How does a small helical protein hold on to a surface that mixes aromatic rings with charges of both signs? Rings offer nonpolar area to cover, but the lysines and aspartate among them are costly to bury without a partner. That is the problem posed by this site on a gamma-glutamylcyclotransferase family protein from Gammaproteobacteria. All structures and effects here come from computer prediction, and no binding was measured.

The target sequence is: MCNKNRGVRSMTNPTMHQVFVYGTLKRGCYNHSWLQSAKGYPAIAKQIDLYAGPHYPFAIRGQGQAKGEVYEVNEAILKKLDDLEGHPHYYHRELTSVIVDSKAIEAWIYLNDKAYSYPRIANGDWQPS

The starting design, a 63-residue minibinder, is: QTPEEELAPMKEAMRLTLEKLIAEADDPEVAARYQSIKDRLATATEAEFFAAMGEFQQVIFEQ

In silico complex, binder last:
Amino acid sequence: MCNKNRGVRSMTNPTMHQVFVYGTLKRGCYNHSWLQSAKGYPAIAKQIDLYAGPHYPFAIRGQGQAKGEVYEVNEAILKKLDDLEGHPHYYHRELTSVIVDSKAIEAWIYLNDKAYSYPRIANGDWQPS
Amino acid sequence: QTPEEELAPMKEAMRLTLEKLIAEADDPEVAARYQSIKDRLATATEAEFFAAMGEFQQVIFEQ
């Protein structure tokens, strides 16, 4: 059986993106399968406040920190994540600084200002109930 | 906010994404799967909505 993505990578290097996830896409959470082929690593997003929606979290810019994971994905996976998140009319993504192994990198984060409607997650660590 | 108030914007976001995916689909069977999900949203209860969301995510993942 062929490796579906090997030929594409050998002919061109696709643009790669870093995506910081703090909710249902995290390892052990119910949407993680979208990222199952990507390498992920623990990360902290600075100046991000998390809020506990009834089914999944919301994030906005603020003074706290969000604990999560960073994944490297290609353009095709980023489009699928945008579709999953309803970008731009439900969540919108912005570049932000995240800390991985004590080093700052730039990564996409999905934000939604409906966060203000819900309780804040003080420790920045959302877990599914 | 009530569950119904939260559900409405989620339904609308999914409906808009489904319209885009139907328009983009090259395979008419894939488009029909998205259309079937979309048709169920307007009257979905909370449980039906999350079942539809699971089907939606599965079809996207398969592409």
């Amino acid at each position: 059986m062929c490796n579906k993505n090997r030929g594409v990578r050998s002919m061109t290097n696709p643009t790669m993106h870093q995506v910081f996830v703090y909710g249902t896409l995290k390892r052990g959470c119910y949407n993680h399968s979208w990222l199952q082929s990507a390498k992920g690593y623990p990360a902290i997003a600075k100046q991000i406040d998390l809020y506990a929606g009834p089914h999944y979290p919301f994030a906005i810019r603020g003074q706290g920190q969000a604990k999560g994971e960073v994944y490297e994905v290609n353009e095709a996976i980023l489009k699928k994540l945008d579709d999953l998140e309803g970008h731009p009319h439900y969540y919108h993504r912005e570049l932000t600084s995240v800390i991985v192994d004590s080093k700052a990198i730039e990564a996409w984060i999905y934000l939604n200002d409906k966060a203000y409607s819900y309780p804040r997650i003080a420790n920045g660590d959302w877990q599914p109930s | 906010q009530t569950p119904e108030e939260e559900l409405a914007p989620m339904k609308e976001a999914m409906r808009l994404t489904l319209e885009k995916l139907i328009a983009e689909a090259d395979d008419p069977e894939v488009a029909a799967r998205y259309q079937s999900i979309k048709d169920r949203l307007a009257t979905a209860t909370e449980a039906e909505f999350f079942a539809a969301m699971g089907e939606f995510q599965q079809v996207i993942f398969e592409q």

The binder meets the target mainly through its first and third helices. Each step makes substitutions in the best binder so far, called the reference.

What happens when Glu6 goes to Gln and Glu46 to Ser? Glu6, on the first helix, rests against the target's Pro54, and Glu46, on the third, hydrogen-bonds to its His55. The variant scores about level with the reference, which stays. Neither new residue keeps a steady contact, so the old ones probably contribute little in this pose.

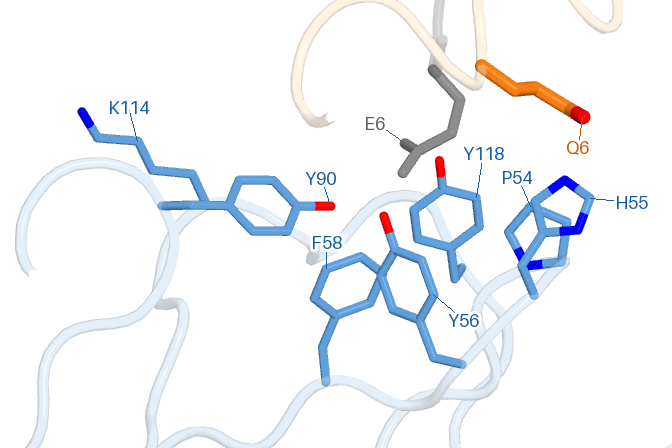
Glu6 to Gln near the target's Pro54, His55 and Lys114, with the old side chain gray, the new one orange and target residues blue. These views use one predicted model apiece and draw its polar contacts as dashes; the discussion ignores those that don't recur across predictions.

What about Gln1 to Asn, at the loop residue that hydrogen-bonds to the target's Tyr118? Predicted binding is essentially unchanged, and the reference stands. The shorter amide loses the bond, which may be worth little at a flexible chain end.

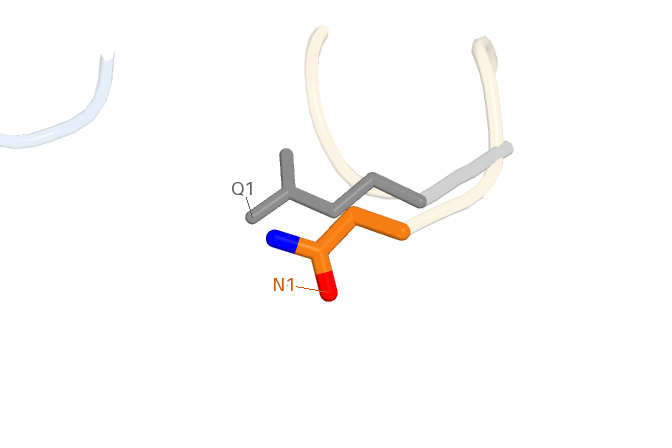
Gln1 to Asn, with no target residue near enough to draw.

How does Phe50 to Val fare, where the third helix lays a ring against the target's His55? It scores much like the reference and is not kept. Valine only grazes His55, and contacts rearrange elsewhere, suggesting that this pose depends little on the ring.

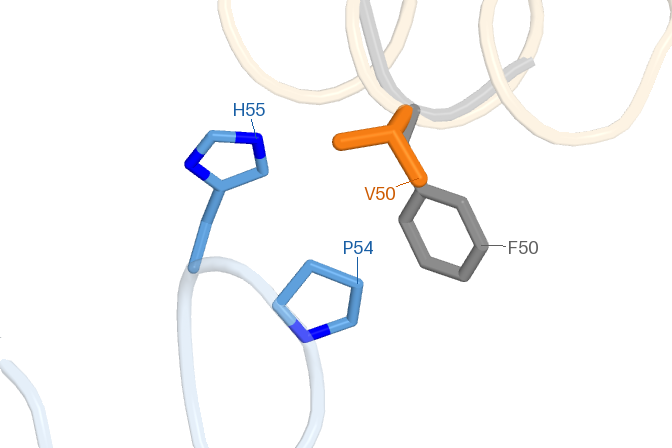
Phe50 to Val beside the target's Pro54 and His55.

Suppose Gln1 goes to Ser and Ile60 to Asp? Gln1 bonds to the target's Tyr118, while Ile60, on the third helix, lies against its Trp34 and Lys80. This is a poorer predicted binder, with no reliable placement on the target. A carboxylate beside the target's Trp34 and acidic Asp83 is a plausible cause, though the substitutions are not separated.

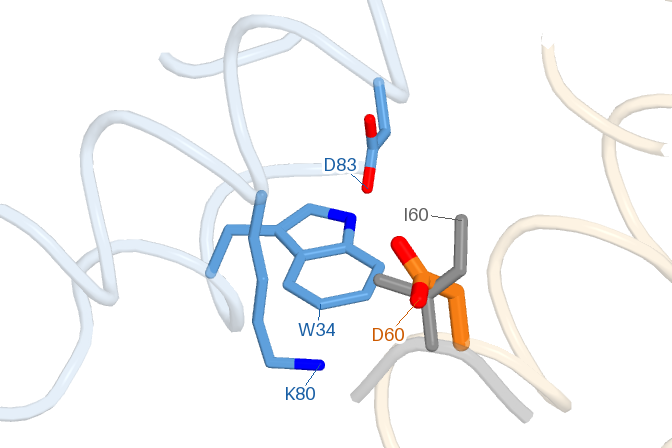
Ile60 to Asp near the target's Trp34, Lys80 and Asp83.

What do Leu21 to Tyr and Glu24 to Trp do to the first helix? Leu21 brushes the target's Lys79 and Asp83, and Glu24 forms a salt bridge with that lysine. The variant is expected to be a weaker binder, and its pose is uncertain. Two bulky rings, with the charge pair gone, may suit this polar patch badly.

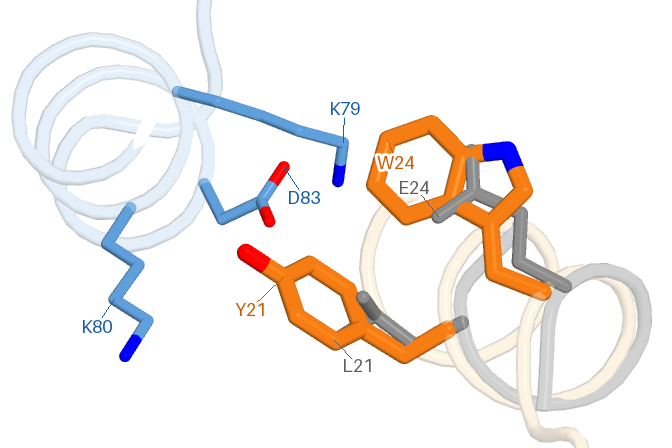
Leu21 to Tyr and Glu24 to Trp near the target's Lys79, Lys80 and Asp83.

And Ala13 to Asn with Leu16 to Ser? On the same helix, Ala13 touches the target's Tyr90 and Leu16 its His89. The pair scores below the reference, and no dependable pose emerges. Polar groups probably cover these rings less well, but either substitution could be responsible.

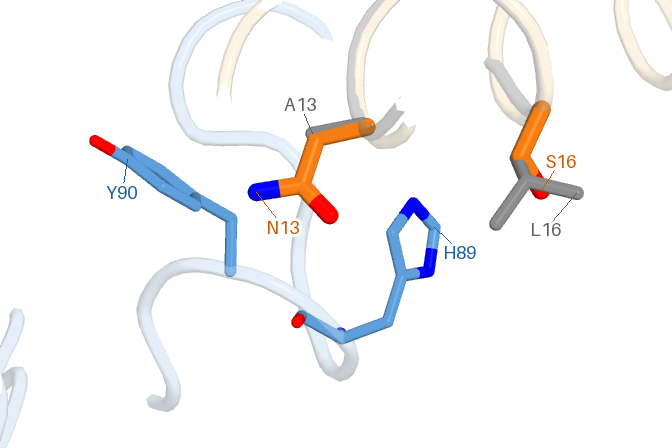
Ala13 to Asn and Leu16 to Ser beside the target's His89 and Tyr90.

Does Thr43 to Ser matter, in a loop with no lasting target contact? The prediction hardly moves, and the reference remains. Serine likewise stays clear of the target.

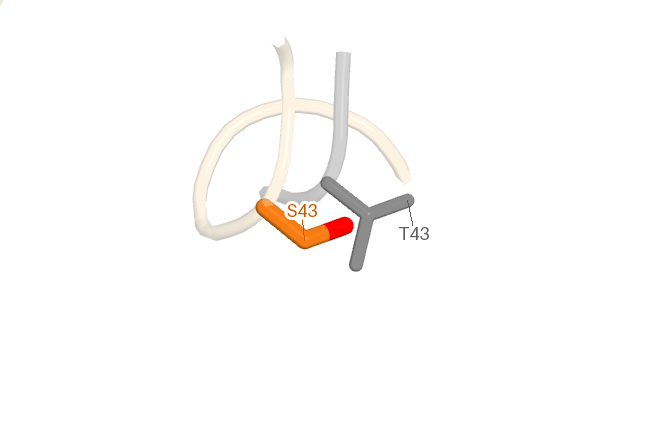
Thr43 to Ser, with no target residue within drawing range.

What follows from Pro9 to Asp, where the first helix only skims the target's Tyr90 and Lys114? The result is a far better predicted binder and becomes the reference. Asp9 forms a salt bridge with Lys114, which also gains a salt bridge from the binder's Glu6 and a hydrogen bond from its Gln1. Giving this lysine partners is the likely benefit, and removing proline may also steady the helix.

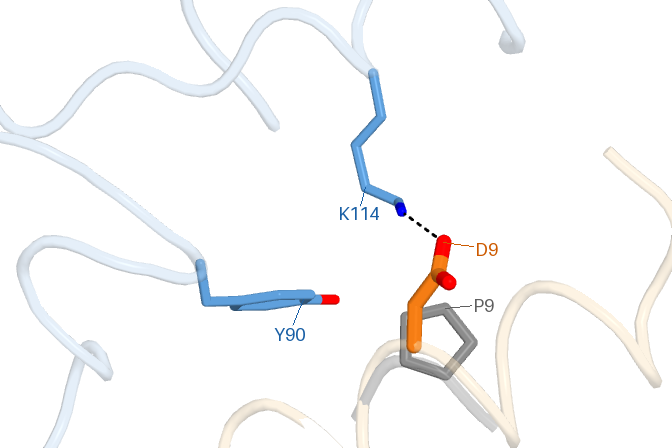
Pro9 to Asp near the target's Tyr90 and Lys114.

Now, what of Ala25 to Ser with Phe61 to Leu? Ala25 sits in a loop without steady target contact, and Phe61, late in the third helix, leans on the target's Trp34. The variant scores below the reference and is dropped. Leu61 still meets Trp34, Ser25 makes no steady contact, and Gln1 loses its bond to the target's Lys114. These contacts do not single out a cause.

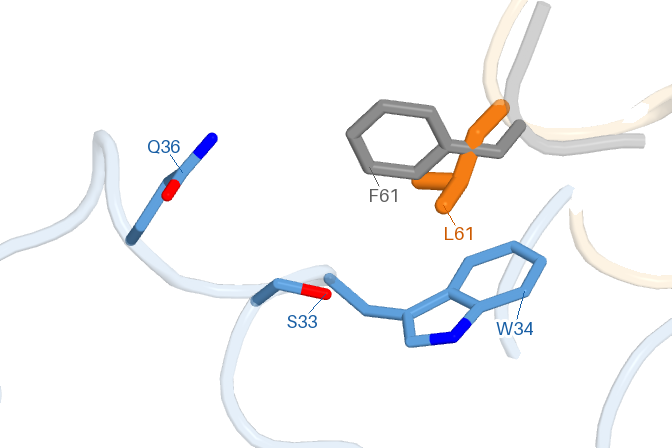
Phe61 to Leu near the target's Ser33, Trp34 and Gln36.

How does the third helix take Gln57 to Arg, at a residue lying against the target's Trp34 and Leu84? This is expected to be a much weaker binder. Arg57 keeps Leu84 but trades Trp34 for packing and a hydrogen bond with the target's Tyr30. Far away, Gln1 and Glu6 lose their bonds to the target's Lys114, so accommodating the long cation may disturb the whole interface.

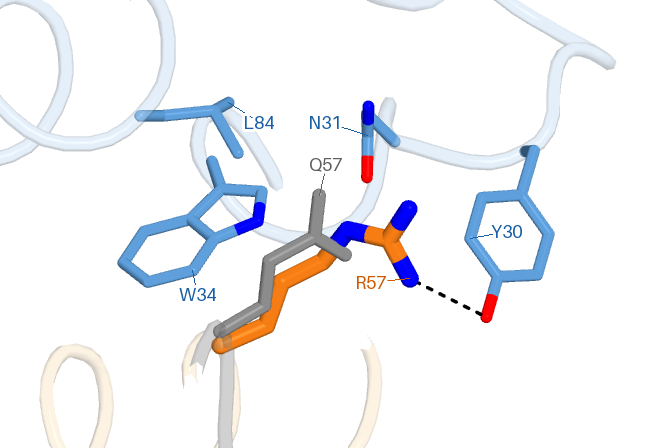
Gln57 to Arg among the target's Tyr30, Asn31, Trp34 and Leu84.

What comes of Thr45 to Asp, at another loop residue without steady contact? It scores about even with the reference and is left behind. The added charge finds no partner on the target.

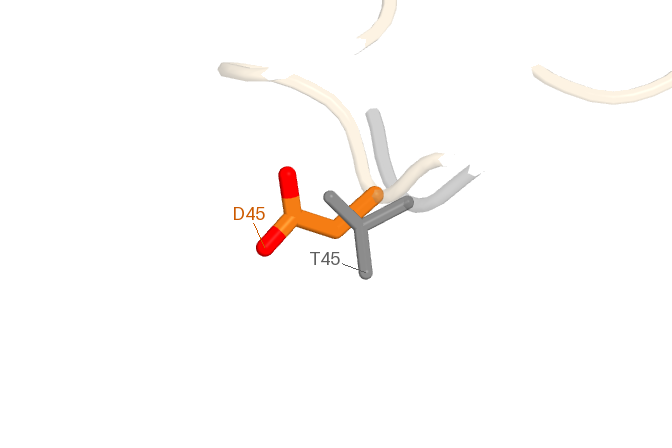
Thr45 to Asp, with no target residue close enough to show.

What does Ile60 to Val do, when the isoleucine now touches the target's Trp34, Lys80 and Asp83? The design is a poorer predicted binder. Valine loses Asp83, and Glu6 loses its salt bridge to the target's Lys114. With its neighbors unchanged, the smaller side chain may fit more loosely.

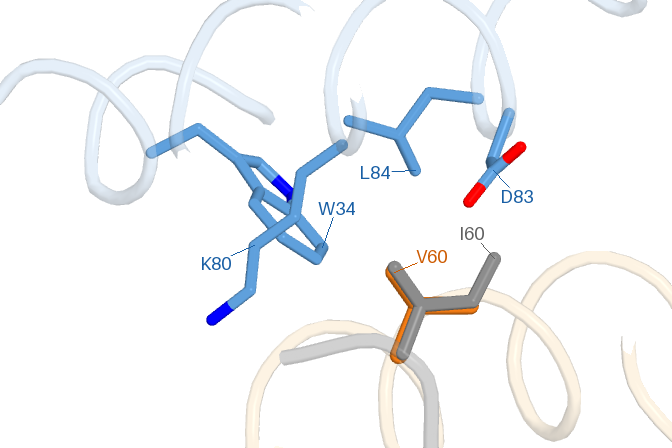
Ile60 to Val near the target's Trp34, Lys80, Asp83 and Leu84.

And if Ile60 to Val comes with Phe61 to Leu, shortening that same isoleucine and the adjacent residue on the target's Trp34? Together they score above the reference and replace it. The pose shifts: Val60 meets the target's Trp34, Asp83 and Leu84, while Leu61 stays on Trp34. Glu6 gives up its bonds to the target's Lys114 and Tyr90 for backbone hydrogen bonds at Tyr116 and Ser117. Each substitution has appeared in a lower-scoring variant, so trimming both may be what lets the binder reseat.

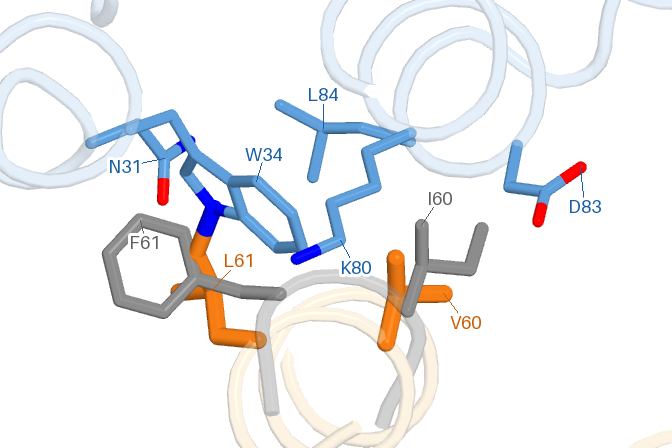
Ile60 to Val and Phe61 to Leu near the target's Trp34, Asp83 and Leu84.

What about Ala13 to Leu, with the alanine now against the target's His89, Tyr90 and Lys114? It scores far below the reference, and the binder cannot be placed with confidence. Leucine is nonpolar, so size is the likely trouble, which would also fit the earlier variant carrying Asn13.

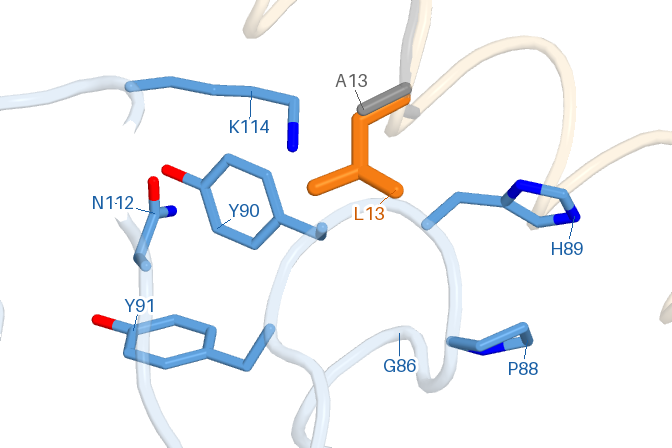
Ala13 to Leu among the target's His89, Tyr90 and Lys114.

How does Phe50 to Leu fare, now that the ring touches the target's Pro54, His55, Tyr56, Phe58 and Tyr118? It gives a much poorer predicted binder. Leucine keeps only Pro54 and His55. Valine was tolerated when the ring touched just His55, so the ring's importance seems to come with its aromatic neighbors in the present pose.

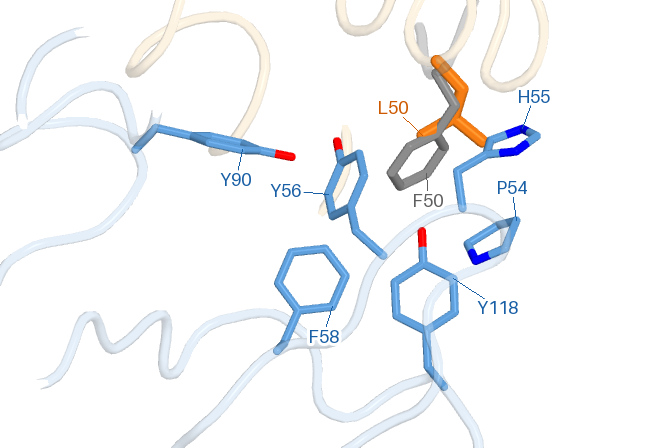
Phe50 to Leu near the target's Pro54, His55, Tyr56, Phe58 and Tyr118.

What about its neighbor, Phe49 to Leu, where the ring rests on the target's Tyr90? A far weaker binder is expected. Leu49 makes no steady target contact, probably lacking the reach and flat face to meet the tyrosine.

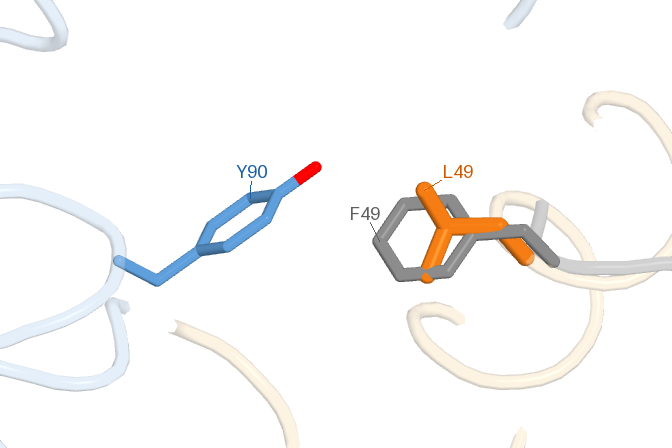
Phe49 to Leu beside the target's Tyr90.

What if Glu6 to Phe accompanies Phe49 to Leu? Phe49 contacts the target's Tyr90, while Glu6 lies along Lys114 and Ala115 and hydrogen-bonds to Tyr116 and Ser117. The pair scores far below the reference. Phe6 touches the target's Lys114, Tyr116 and Tyr118 without those hydrogen bonds, and Leu49 again loses Tyr90. Leu49 is very costly alone, so we can say only that Phe6 fails to rescue it.

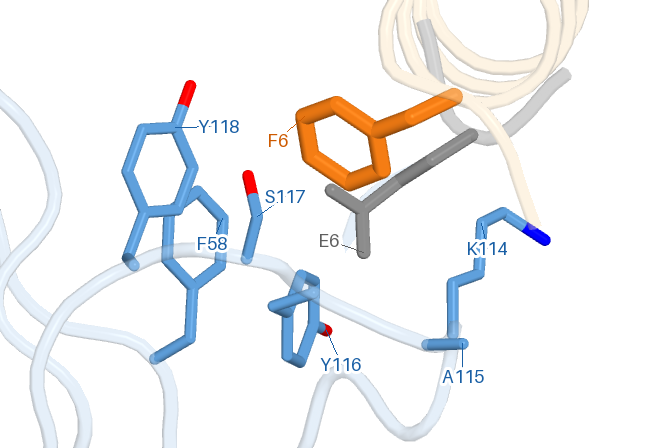
Glu6 to Phe near the target's Lys114, Tyr116, Ser117 and Tyr118.

What does Lys20 to Ser do on the first helix, where the lysine hydrogen-bonds to the backbone of the target's His87 and lies close to its Lys79? The variant is expected to be a stronger binder and becomes the reference. Ser20 makes no steady contact, so relief of repulsion between the lysines probably outweighs the lost bond.

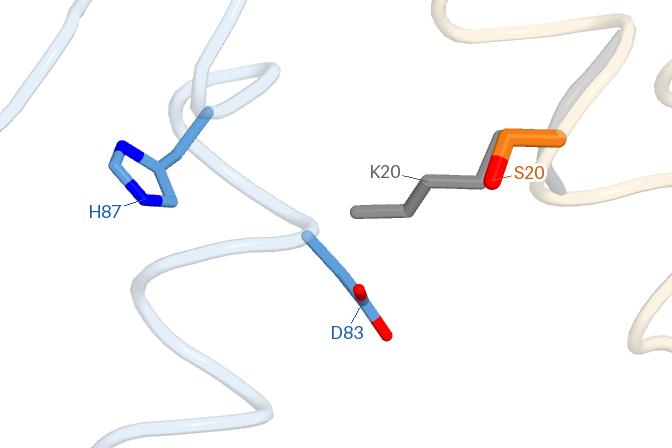
Lys20 to Ser near the target's Asp83 and His87.

The best design thus carries Pro9 to Asp, Lys20 to Ser, Ile60 to Val and Phe61 to Leu. It scores far above the start, with a confidently predicted interface.

Its sequence is: QTPEEELADMKEAMRLTLESLIAEADDPEVAARYQSIKDRLATATEAEFFAAMGEFQQVVLEQ

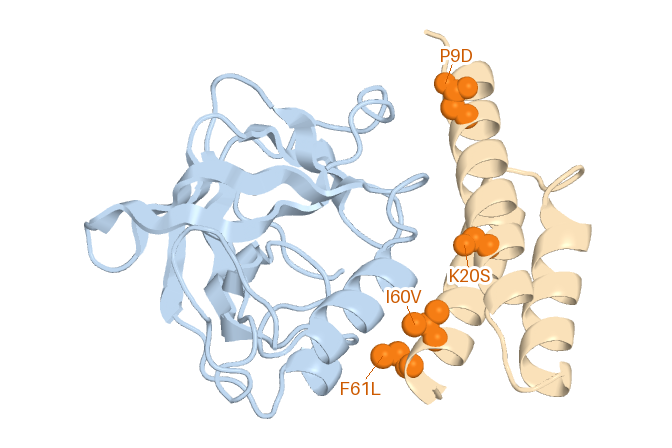
The final complex, with the target pale blue, the binder pale orange and side chains that differ from the start as orange spheres.

So what does this target want? The predictions favor acidic binder residues near its lysines: Asp9 by Lys114 and Glu24 paired with Lys79, plus Glu6 hydrogen-bonding to Ser117. They favor aromatic rings at binder positions 49 and 50, the first on the target's Tyr90 and the second among its Tyr56, Phe58 and Tyr118. Position 13 appears to need something as small as alanine, with nonpolar Leu16 alongside on the target's His89. Val60 and Leu61 suit the patch around the target's Trp34 and Leu84 when introduced together.

The predictions disfavor bulk at binder position 13, arginine at 57 and a positive charge at 20 in the final pose. Less certainly, since they were tested only in pairs, they also argue against aspartate at 60 and large rings at 21 and 24.